# Fitting a nanobody to the strands and loop of an ASCH domain

The surface this nanobody covers is a set of β-strands, where polar and hydrophobic side chains mingle, together with a largely hydrophobic loop. It belongs to an ASCH domain-containing protein from the Patescibacteria group.

Target sequence: MGEIITYKSSPISKYCQMKFGDGDRILISVARSGIKIVKLKWAGLVPSETIFQISTADLFSDNYKFARGRLTERSFALDMLDVFKEIFLKLDSLNEVKEELNLIFVK

Starting nanobody: QVQLQESGGGLVQAGGSLRLSCAASGNTDLIHIMGWYRQAPGKEREFVAGIIGDDGHLADSVKGRFTISRDNAKNTVYLQMNSLKPEDTAVYYCAALEVRYDRKYWGQGTQVTVSS

Predicted complex (target, then binder):
Amino acid sequence: MGEIITYKSSPISKYCQMKFGDGDRILISVARSGIKIVKLKWAGLVPSETIFQISTADLFSDNYKFARGRLTERSFALDMLDVFKEIFLKLDSLNEVKEELNLIFVK
Amino acid sequence: QVQLQESGGGLVQAGGSLRLSCAASGNTDLIHIMGWYRQAPGKEREFVAGIIGDDGHLADSVKGRFTISRDNAKNTVYLQMNSLKPEDTAVYYCAALEVRYDRKYWGQGTQVTVSS
Repeated sequence: MGEIITYKSSPISKYCQMKFGDGDRILISVARSGIKIVKLKWAGLVPSETIFQISTADLFSDNYKFARGRLTERSFALDMLDVFKEIFLKLDSLNEVKEELNLIFVK
Repeated sequence: QVQLQESGGGLVQAGGSLRLSCAASGNTDLIHIMGWYRQAPGKEREFVAGIIGDDGHLADSVKGRFTISRDNAKNTVYLQMNSLKPEDTAVYYCAALEVRYDRKYWGQGTQVTVSS
């Protein structure tokens, strides 16, 4: 099971730190401009790997299978943090997170 | 743009304590990670501590002696340094990371000197 370590929300950005049973940690960052998910490595205050990144413009392009009719382009990216949180809480590892992201964002 | 202001450095005897502060201002809603590096003369800058929200992490060399914490209302991060040793003598730099664009911000540094 994934574990929420940190969750912060503001009108313009949200982020969530999660830890998995394999010891890996991720930071999910969303803003009106897009979404970025990184693997955390504490040495040097630097993410060690970008797991997933998409701009809001690309997210609403015809290249992705996704339900766009309920949300505005800008608010959709901000709302996706809670969607990712709920999905990833059920996962056990970073590899499962990567697999799930591939299923969510089918081209 | 984010500005970082450090304070609390100084001279202290071995075994003593200091508390460093780093106040962030500007577009702080975009900052995800804050923390501290240190650099002794003739040495490379090394990671000391970092914090995301209230979740802190300390370098092994300072675990048990240092504590990192955050006052969210003031956008201020603290480094409590206890049981100080002469080898802790360094310039301590506050750092902040905005993850979405890989932007790192640095303070100007504050000198900590631990005498025998």

Structures and outcomes here are computed, so every change in binding is a prediction rather than a measurement. Numbering runs sequentially along each chain and follows no antibody scheme. Target residues are marked as such; all other residues, and all edits, belong to the nanobody. Each trial modifies the working design, the best so far, and is compared with it.

## CDR2 and its neighbours

Trial 1. Ile51 and Gly53 in CDR2 only graze the target, while Leu97 in CDR3 rests on target Pro47. What do I51V, G53D and L97P do?

Result: Predicted affinity decreases sharply, and no reliable binding pose emerges. Proline may distort the base of CDR3, though the edits cannot be separated.

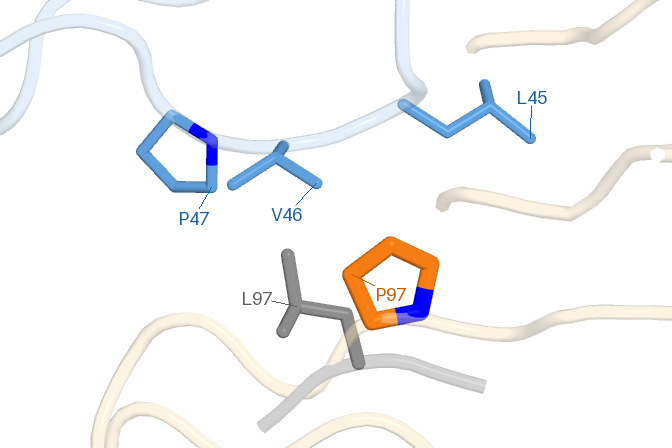
L97P beside target Leu45, Val46 and Pro47, with the old side chain gray, the new one orange and target residues blue. Dashes in these pictures mark polar contacts in a single prediction; the description keeps to bonds found in a majority of the models.

Trial 2. Ile52 lies against target Thr6, Tyr15, Leu40 and Trp42; Gly35 skims target Leu45, and Gly53 target Thr6 and Tyr15. How do G35R, I52L and G53L fare?

Result: Predicted binding is much weaker, and the nanobody's placement becomes uncertain. Two bulky replacements for glycine could crowd the interface.

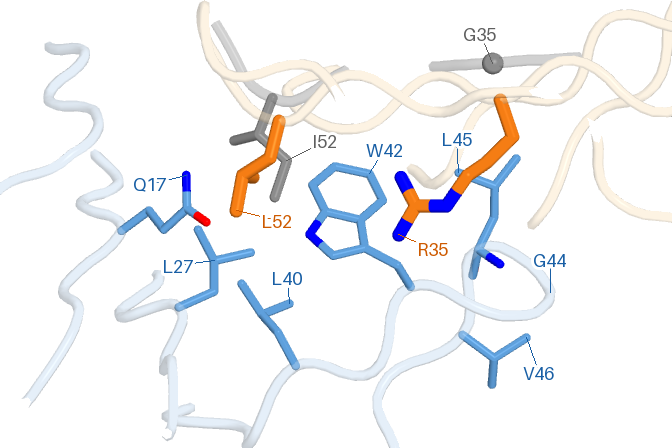
I52L and G35R, overlaid on the earlier pose, near target Leu40, Trp42 and Leu45.

Trial 3. Asp29 in CDR1 contacts target Ile12 and Ser13, Ile52 covers its mostly hydrophobic patch, and Tyr101 in CDR3 hydrogen-bonds to target Ser33. What follows from D29T, I52K and Y101S?

Result: The set is predicted to destabilize the complex greatly, leaving no dependable structure. Burying a lysine's charge is one plausible cost.

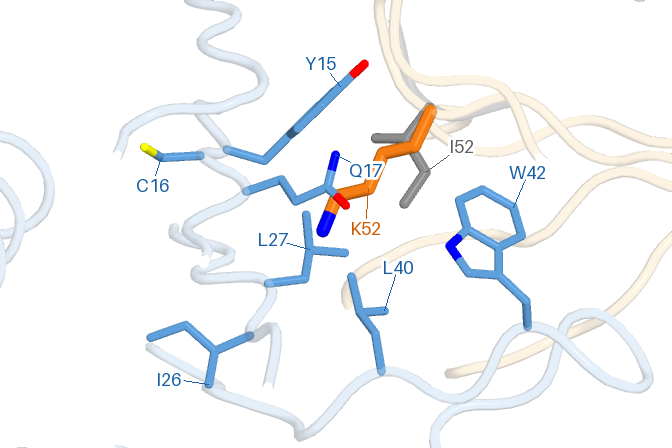
I52K, overlaid on the earlier pose, among target Tyr15, Leu27, Leu40 and Trp42.

Trial 4. Ile33 in CDR1 touches target Trp42 and Leu45. Asp55 in CDR2 touches target Ile5, hydrogen-bonds to target Gln17 and forms a salt bridge with target Arg25. What happens with I33Q and D55E?

Result: Predicted affinity is lower and the pose unresolved, so the starting nanobody remains the working design. Polar glutamine may suit the hydrophobic loop poorly.

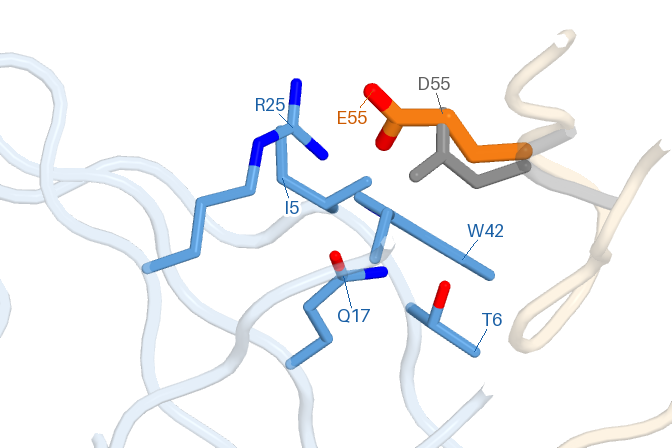
D55E, overlaid on the earlier pose, near target Ile5, Gln17 and Arg25.

## The face of the strands

Trial 5. His32 in CDR1 sits against target Tyr15, Leu27 and Ser29, hydrogen-bonding to the serine. What does H32N do?

Result: Predicted affinity increases, and H32N is carried forward. Asn32 keeps the hydrogen bond and both hydrophobic neighbours, while Ile33 trades target Leu45 for target Leu27 and Pro47. A compact amide may fit here more easily than a ring.

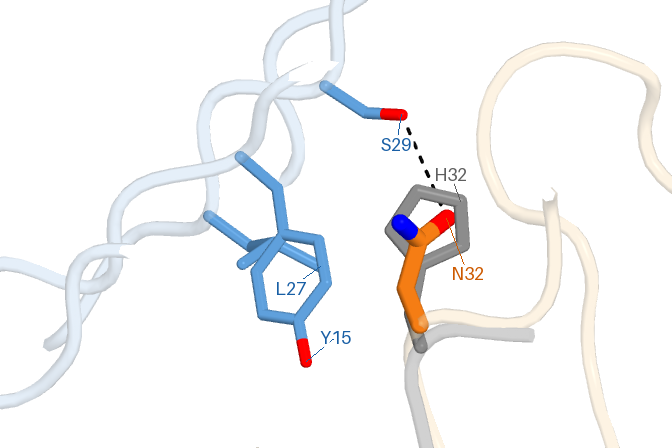
H32N against target Tyr15, Leu27 and Ser29.

Trial 6. Gly53 lightly brushes target Thr6, Lys8 and Tyr15. Arg100 in CDR3 hydrogen-bonds to the backbone of target Ser33 and Gly34 and touches target Ile35. How do G53N and R100M compare?

Result: Predicted binding is stronger, and both edits stay. Asn53 settles against all three residues the glycine brushed, hydrogen-bonding to target Thr6, to the backbone of target Tyr7 and, through its own backbone, to target Tyr15. Met100 lies along target Ser29, Val30 and Gly34 to Lys36. The added bonds, the broader packing or both may outweigh Asn32 losing its bond to target Ser29.

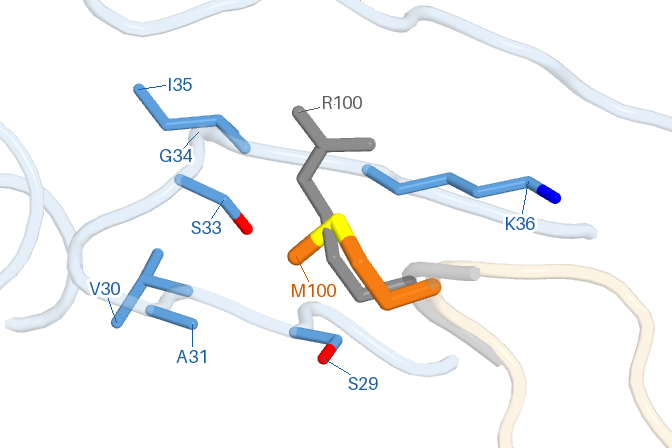
R100M beside target Ser29, Val30, Gly34, Ile35 and Lys36.

Trial 7. Tyr101 still hydrogen-bonds to target Ser33. What is the effect of Y101L?

Result: Predicted affinity is essentially unchanged, and the working design keeps tyrosine. Leu101 makes no lasting contact, which suggests that the hydrogen bond contributes little.

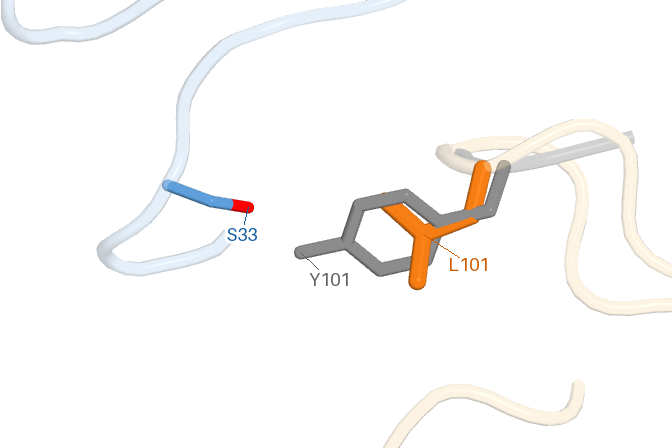
Y101L near target Ser33.

Trial 8. Asn32 now touches target Leu27, and His57 in CDR2 touches target Leu45. What comes of N32Y and H57R?

Result: The variant is inferior by the score. Tyr32 meets target Tyr15 and hydrogen-bonds to target Ser29, and Arg57 leans on target Trp42. However, Asn53 loses its bond to target Tyr15, so the larger residues may displace their neighbours.

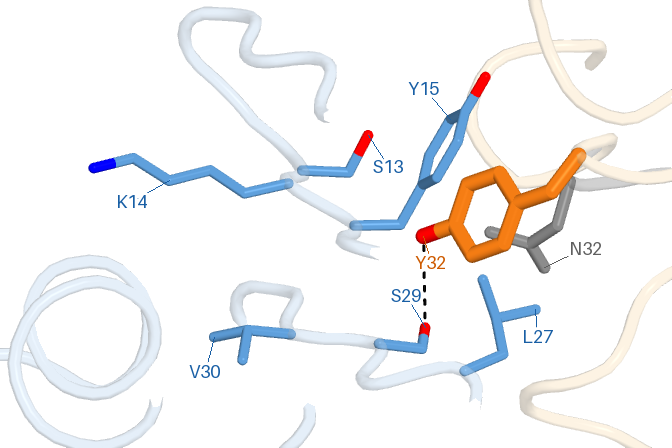
N32Y beside target Tyr15, Leu27 and Ser29.

Trial 9. Like Asn32, Val99 in CDR3 touches target Leu27; it also meets target Val38, and its backbone bonds to target Lys36. What if N32Y comes with V99I?

Result: Predicted affinity decreases. Ile99 keeps the backbone bond but exchanges target Val38 for target Ser29, and Asn53 loses its bonds to target Tyr7 and Tyr15. Both Tyr32 variants disturb Asn53, pointing to the tyrosine without isolating it.

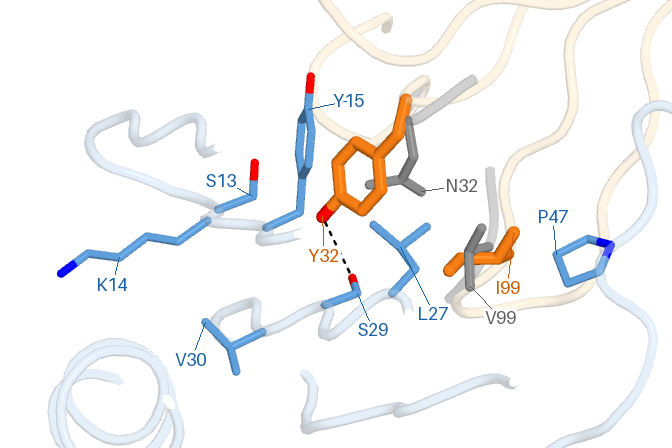
V99I and N32Y near target Tyr15, Leu27, Ser29 and Pro47.

## The first strand and the hydrophobic loop

Trial 10. Asp55 touches target Ile5 and Thr6 and retains its polar links to target Gln17 and Arg25. Leu97 rests on target Pro47. What do D55Q and L97T bring?

Result: The pair is predicted to stabilize the complex and joins the working design. Gln55 keeps the packing without either polar link, and Thr97 hardly reaches the proline. Elsewhere, Asn32 regains target Tyr15 and Ile33 meets target Pro47. These contacts do not clearly explain the gain, but the salt bridge appears dispensable.

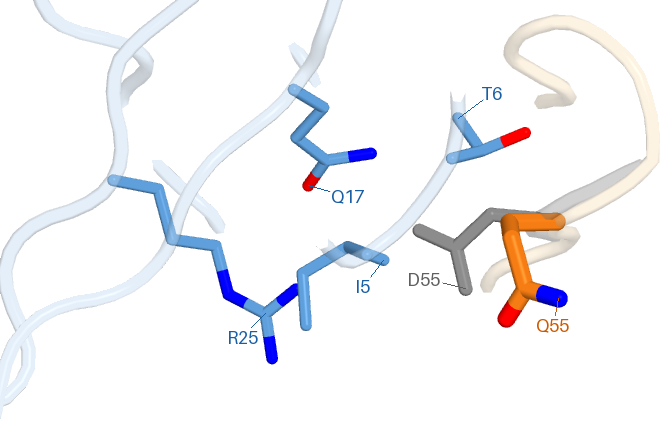
D55Q beside target Ile5, Thr6, Gln17 and Arg25.

Trial 11. Asp29 contacts target Ile12 and Ser13, Val99 nestles among target Leu27, Lys36 and Val38, and Tyr101 bonds to target Ser33. How do D29E, V99M and Y101H fare?

Result: Predicted binding is weaker. Glu29 preserves the old contacts, Met99 shifts its packing from target Lys36 to target Pro47, and His101 loses the hydrogen bond. Since that bond mattered little in trial 7, the longer side chain at 99 is a reasonable suspect.

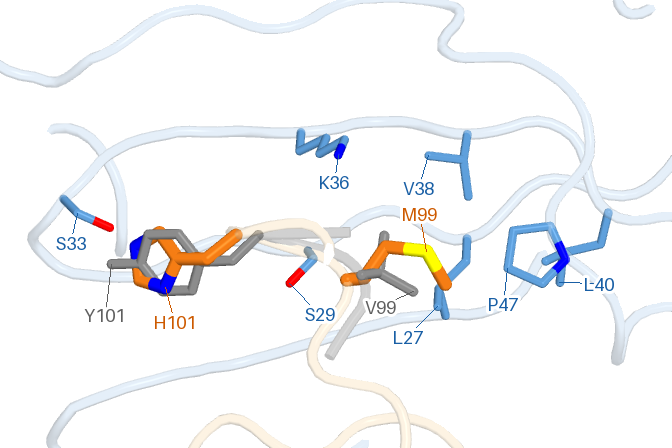
V99M and Y101H with target Leu27, Ser33, Lys36, Val38 and Pro47.

Trial 12. Gly50 in CDR2 grazes target Leu45, Gln55 lies on target Ile5 and Thr6, and Lys104 in CDR3 has no stable partner. What happens with G50R, Q55Y and K104L?

Result: Predicted affinity is higher, and all three edits are kept. Arg50 hydrogen-bonds to the backbone of target Lys41 and Gly44 and presses on target Leu45, which framework Tyr37 and Phe47 now also engage. Tyr55 keeps the glutamine's contacts, and Leu104 just reaches target Val46. Arginine is well suited to bonding with backbone carbonyls and may anchor the loop, though its own share is unknown.

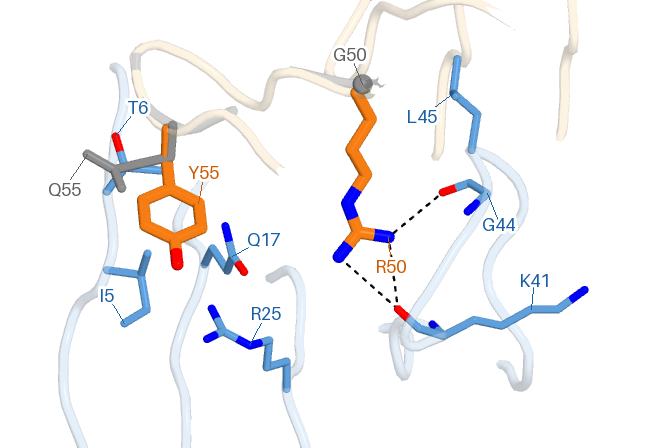
Q55Y and G50R with target Ile5, Thr6, Lys41, Gly44 and Leu45.

Trial 13. Asn53 bonds to target Thr6, Tyr7 and Tyr15, neighbouring Asp54 to target Thr6, and Thr97 now to the backbone of target Leu45. What do N53G, D54S and T97E do?

Result: Predicted affinity decreases steeply. All those hydrogen bonds disappear, as does the one from Tyr37 to the loop. Glu97 touches target Pro47 and bonds to target Ser48, apparently too little to compensate.

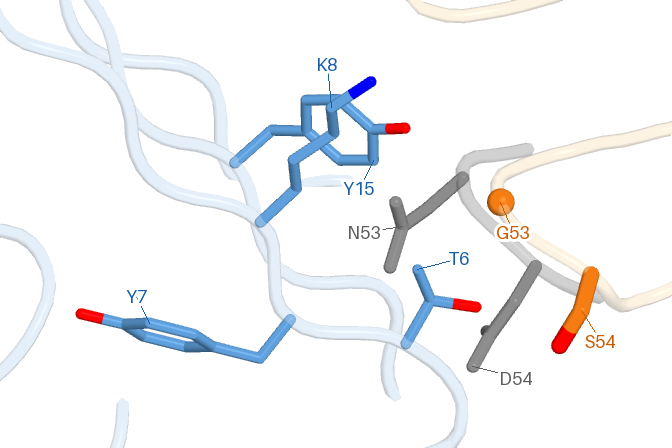
N53G and D54S beside target Thr6, Tyr7, Lys8 and Tyr15.

## CDR1 and the surrounding strand contacts

Trial 14. Asn32 lies against target Tyr15 and Leu27, while Leu104 skims target Val46. What follows from N32G and L104E?

Result: Predicted binding is far weaker, with no trustworthy pose. Glycine may leave a gap and loosen CDR1, and glutamate may be unwelcome beside the hydrophobic loop.

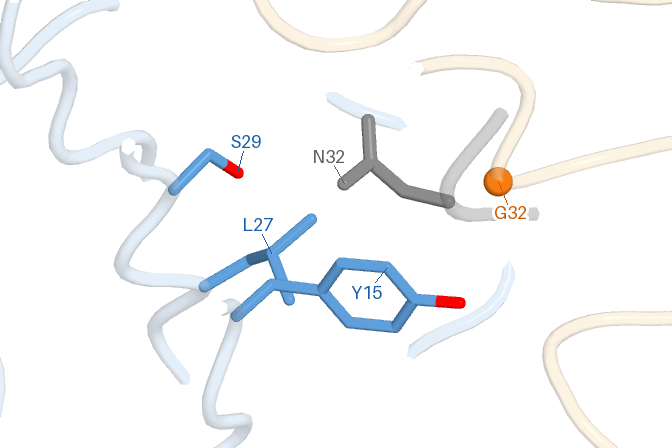
N32G near target Tyr15, Leu27 and Ser29.

Trial 15. Asp29 contacts target Ile12 and Ser13, and Val99 contacts target Leu27, Lys36 and Val38. How do D29N and V99G compare?

Result: The variant is far inferior by the score and cannot be placed reliably. Asparagine roughly preserves aspartate's shape, so losing the valine's hydrophobic packing seems the likelier cause.

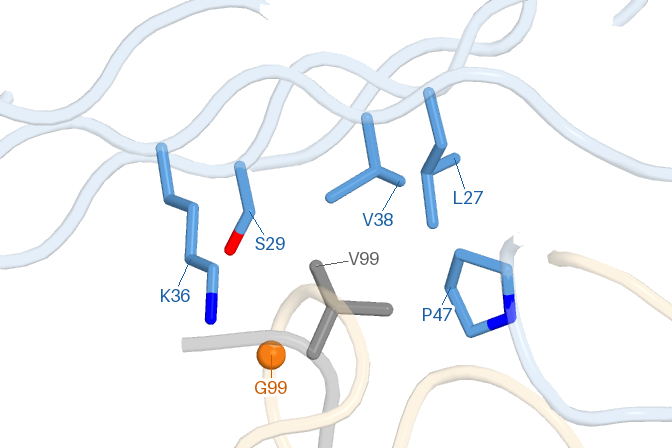
V99G, overlaid on the earlier pose, near target Leu27, Lys36 and Val38.

Trial 16. Asp29 and Asn32 hold the strand-side contacts just described, and Ala95 at the base of CDR3 brushes target Leu45. What comes of D29E, N32T and A95D?

Result: These edits are predicted to destabilize the complex. Glu29 keeps its partners, Thr32 loses target Leu27, and Asp95 finds no steady contact. Ile33 and Tyr37 both let go of target Leu45, perhaps because a charge now sits near that leucine.

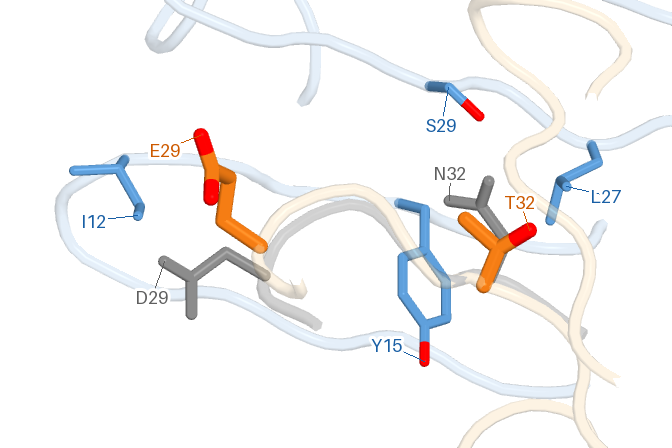
N32T and D29E with target Ile12, Tyr15, Leu27 and Ser29.

Trial 17. Ile31 in CDR1 grazes target Tyr15, Asn32 touches target Tyr15 and Leu27, and Ala96 in CDR3 skims target Leu45. What happens with I31V, N32F and A96F?

Result: Predicted affinity is much lower. None of the new residues maintains a target contact, and Asp29 and Asn53 lose some of theirs. The phenylalanines may be too large for these sites.

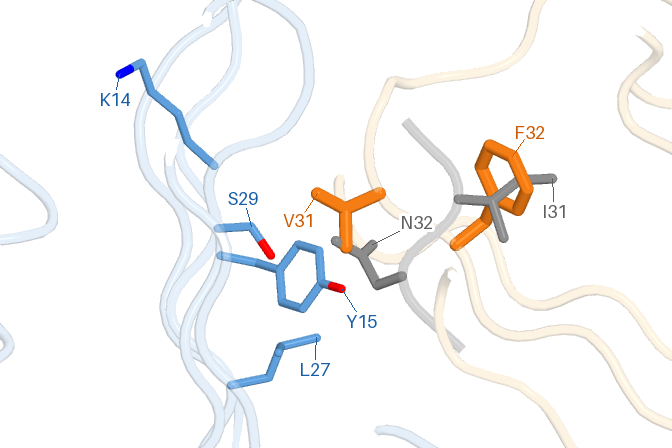
N32F and I31V near target Lys14, Tyr15, Leu27 and Ser29.

Trial 18. Tyr55 rests on target Ile5 and Thr6. What is the effect of Y55W?

Result: Predicted binding is about the same, so tyrosine stays. Trp55 keeps both contacts and adds target Arg25, suggesting that extra surface here offers little.

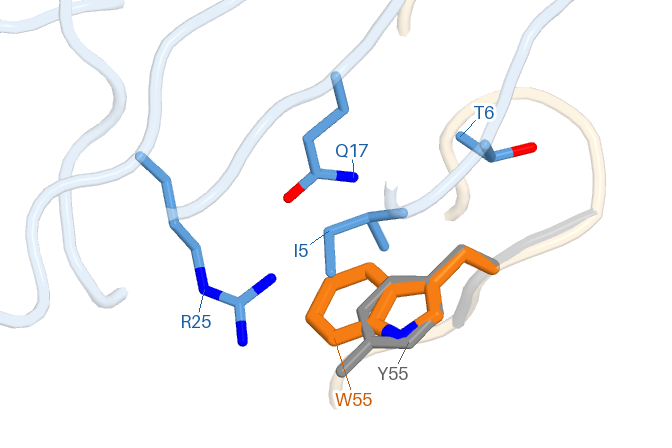
Y55W beside target Ile5, Thr6, Gln17 and Arg25.

## The whole interface

The best design is the one from trial 12, which differs from the start by H32N, G50R, G53N, D55Y, L97T, R100M and K104L. Its predicted affinity is far higher than the starting nanobody's, and its interface is modelled with confidence.

Final nanobody: QVQLQESGGGLVQAGGSLRLSCAASGNTDLINIMGWYRQAPGKEREFVARIINDYGHLADSVKGRFTISRDNAKNTVYLQMNSLKPEDTAVYYCAATEVMYDRLYWGQGTQVTVSS

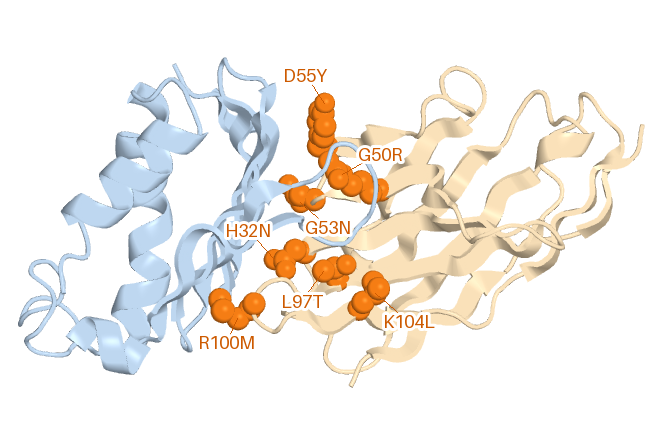
The final complex, with the target pale blue, the nanobody pale orange and side chains that differ from the start as orange spheres.

On the strands, the predictions favor side chains of modest size: Asn32 over target Tyr15 and Leu27, hydrophobic Ile52 against target Thr6 and Tyr15, and Val99 against target Leu27 and Val38. Asn53 and Asp54 supply hydrogen bonds around target Thr6, while flexible, nonpolar Met100 spreads across the strands near target Ser29 and Ile35. Position 55 accepts an aromatic ring without a salt bridge, and position 101 can spare its hydrogen bond.

At the loop, they favor surrounding target Leu45 with Ile33, Tyr37, Phe47 and Arg50, while Tyr37, Arg50, His57 and Thr97 hydrogen-bond to the loop's backbone.

Most edits come in groups, and among the gains only H32N is isolated. With that caution, the predictions argue against rings or glycine at 32, glycine or larger residues in place of Val99, proline at 97, stripping the hydrogen bonds from 53 and 54, and new charges at 35, 52 or 95.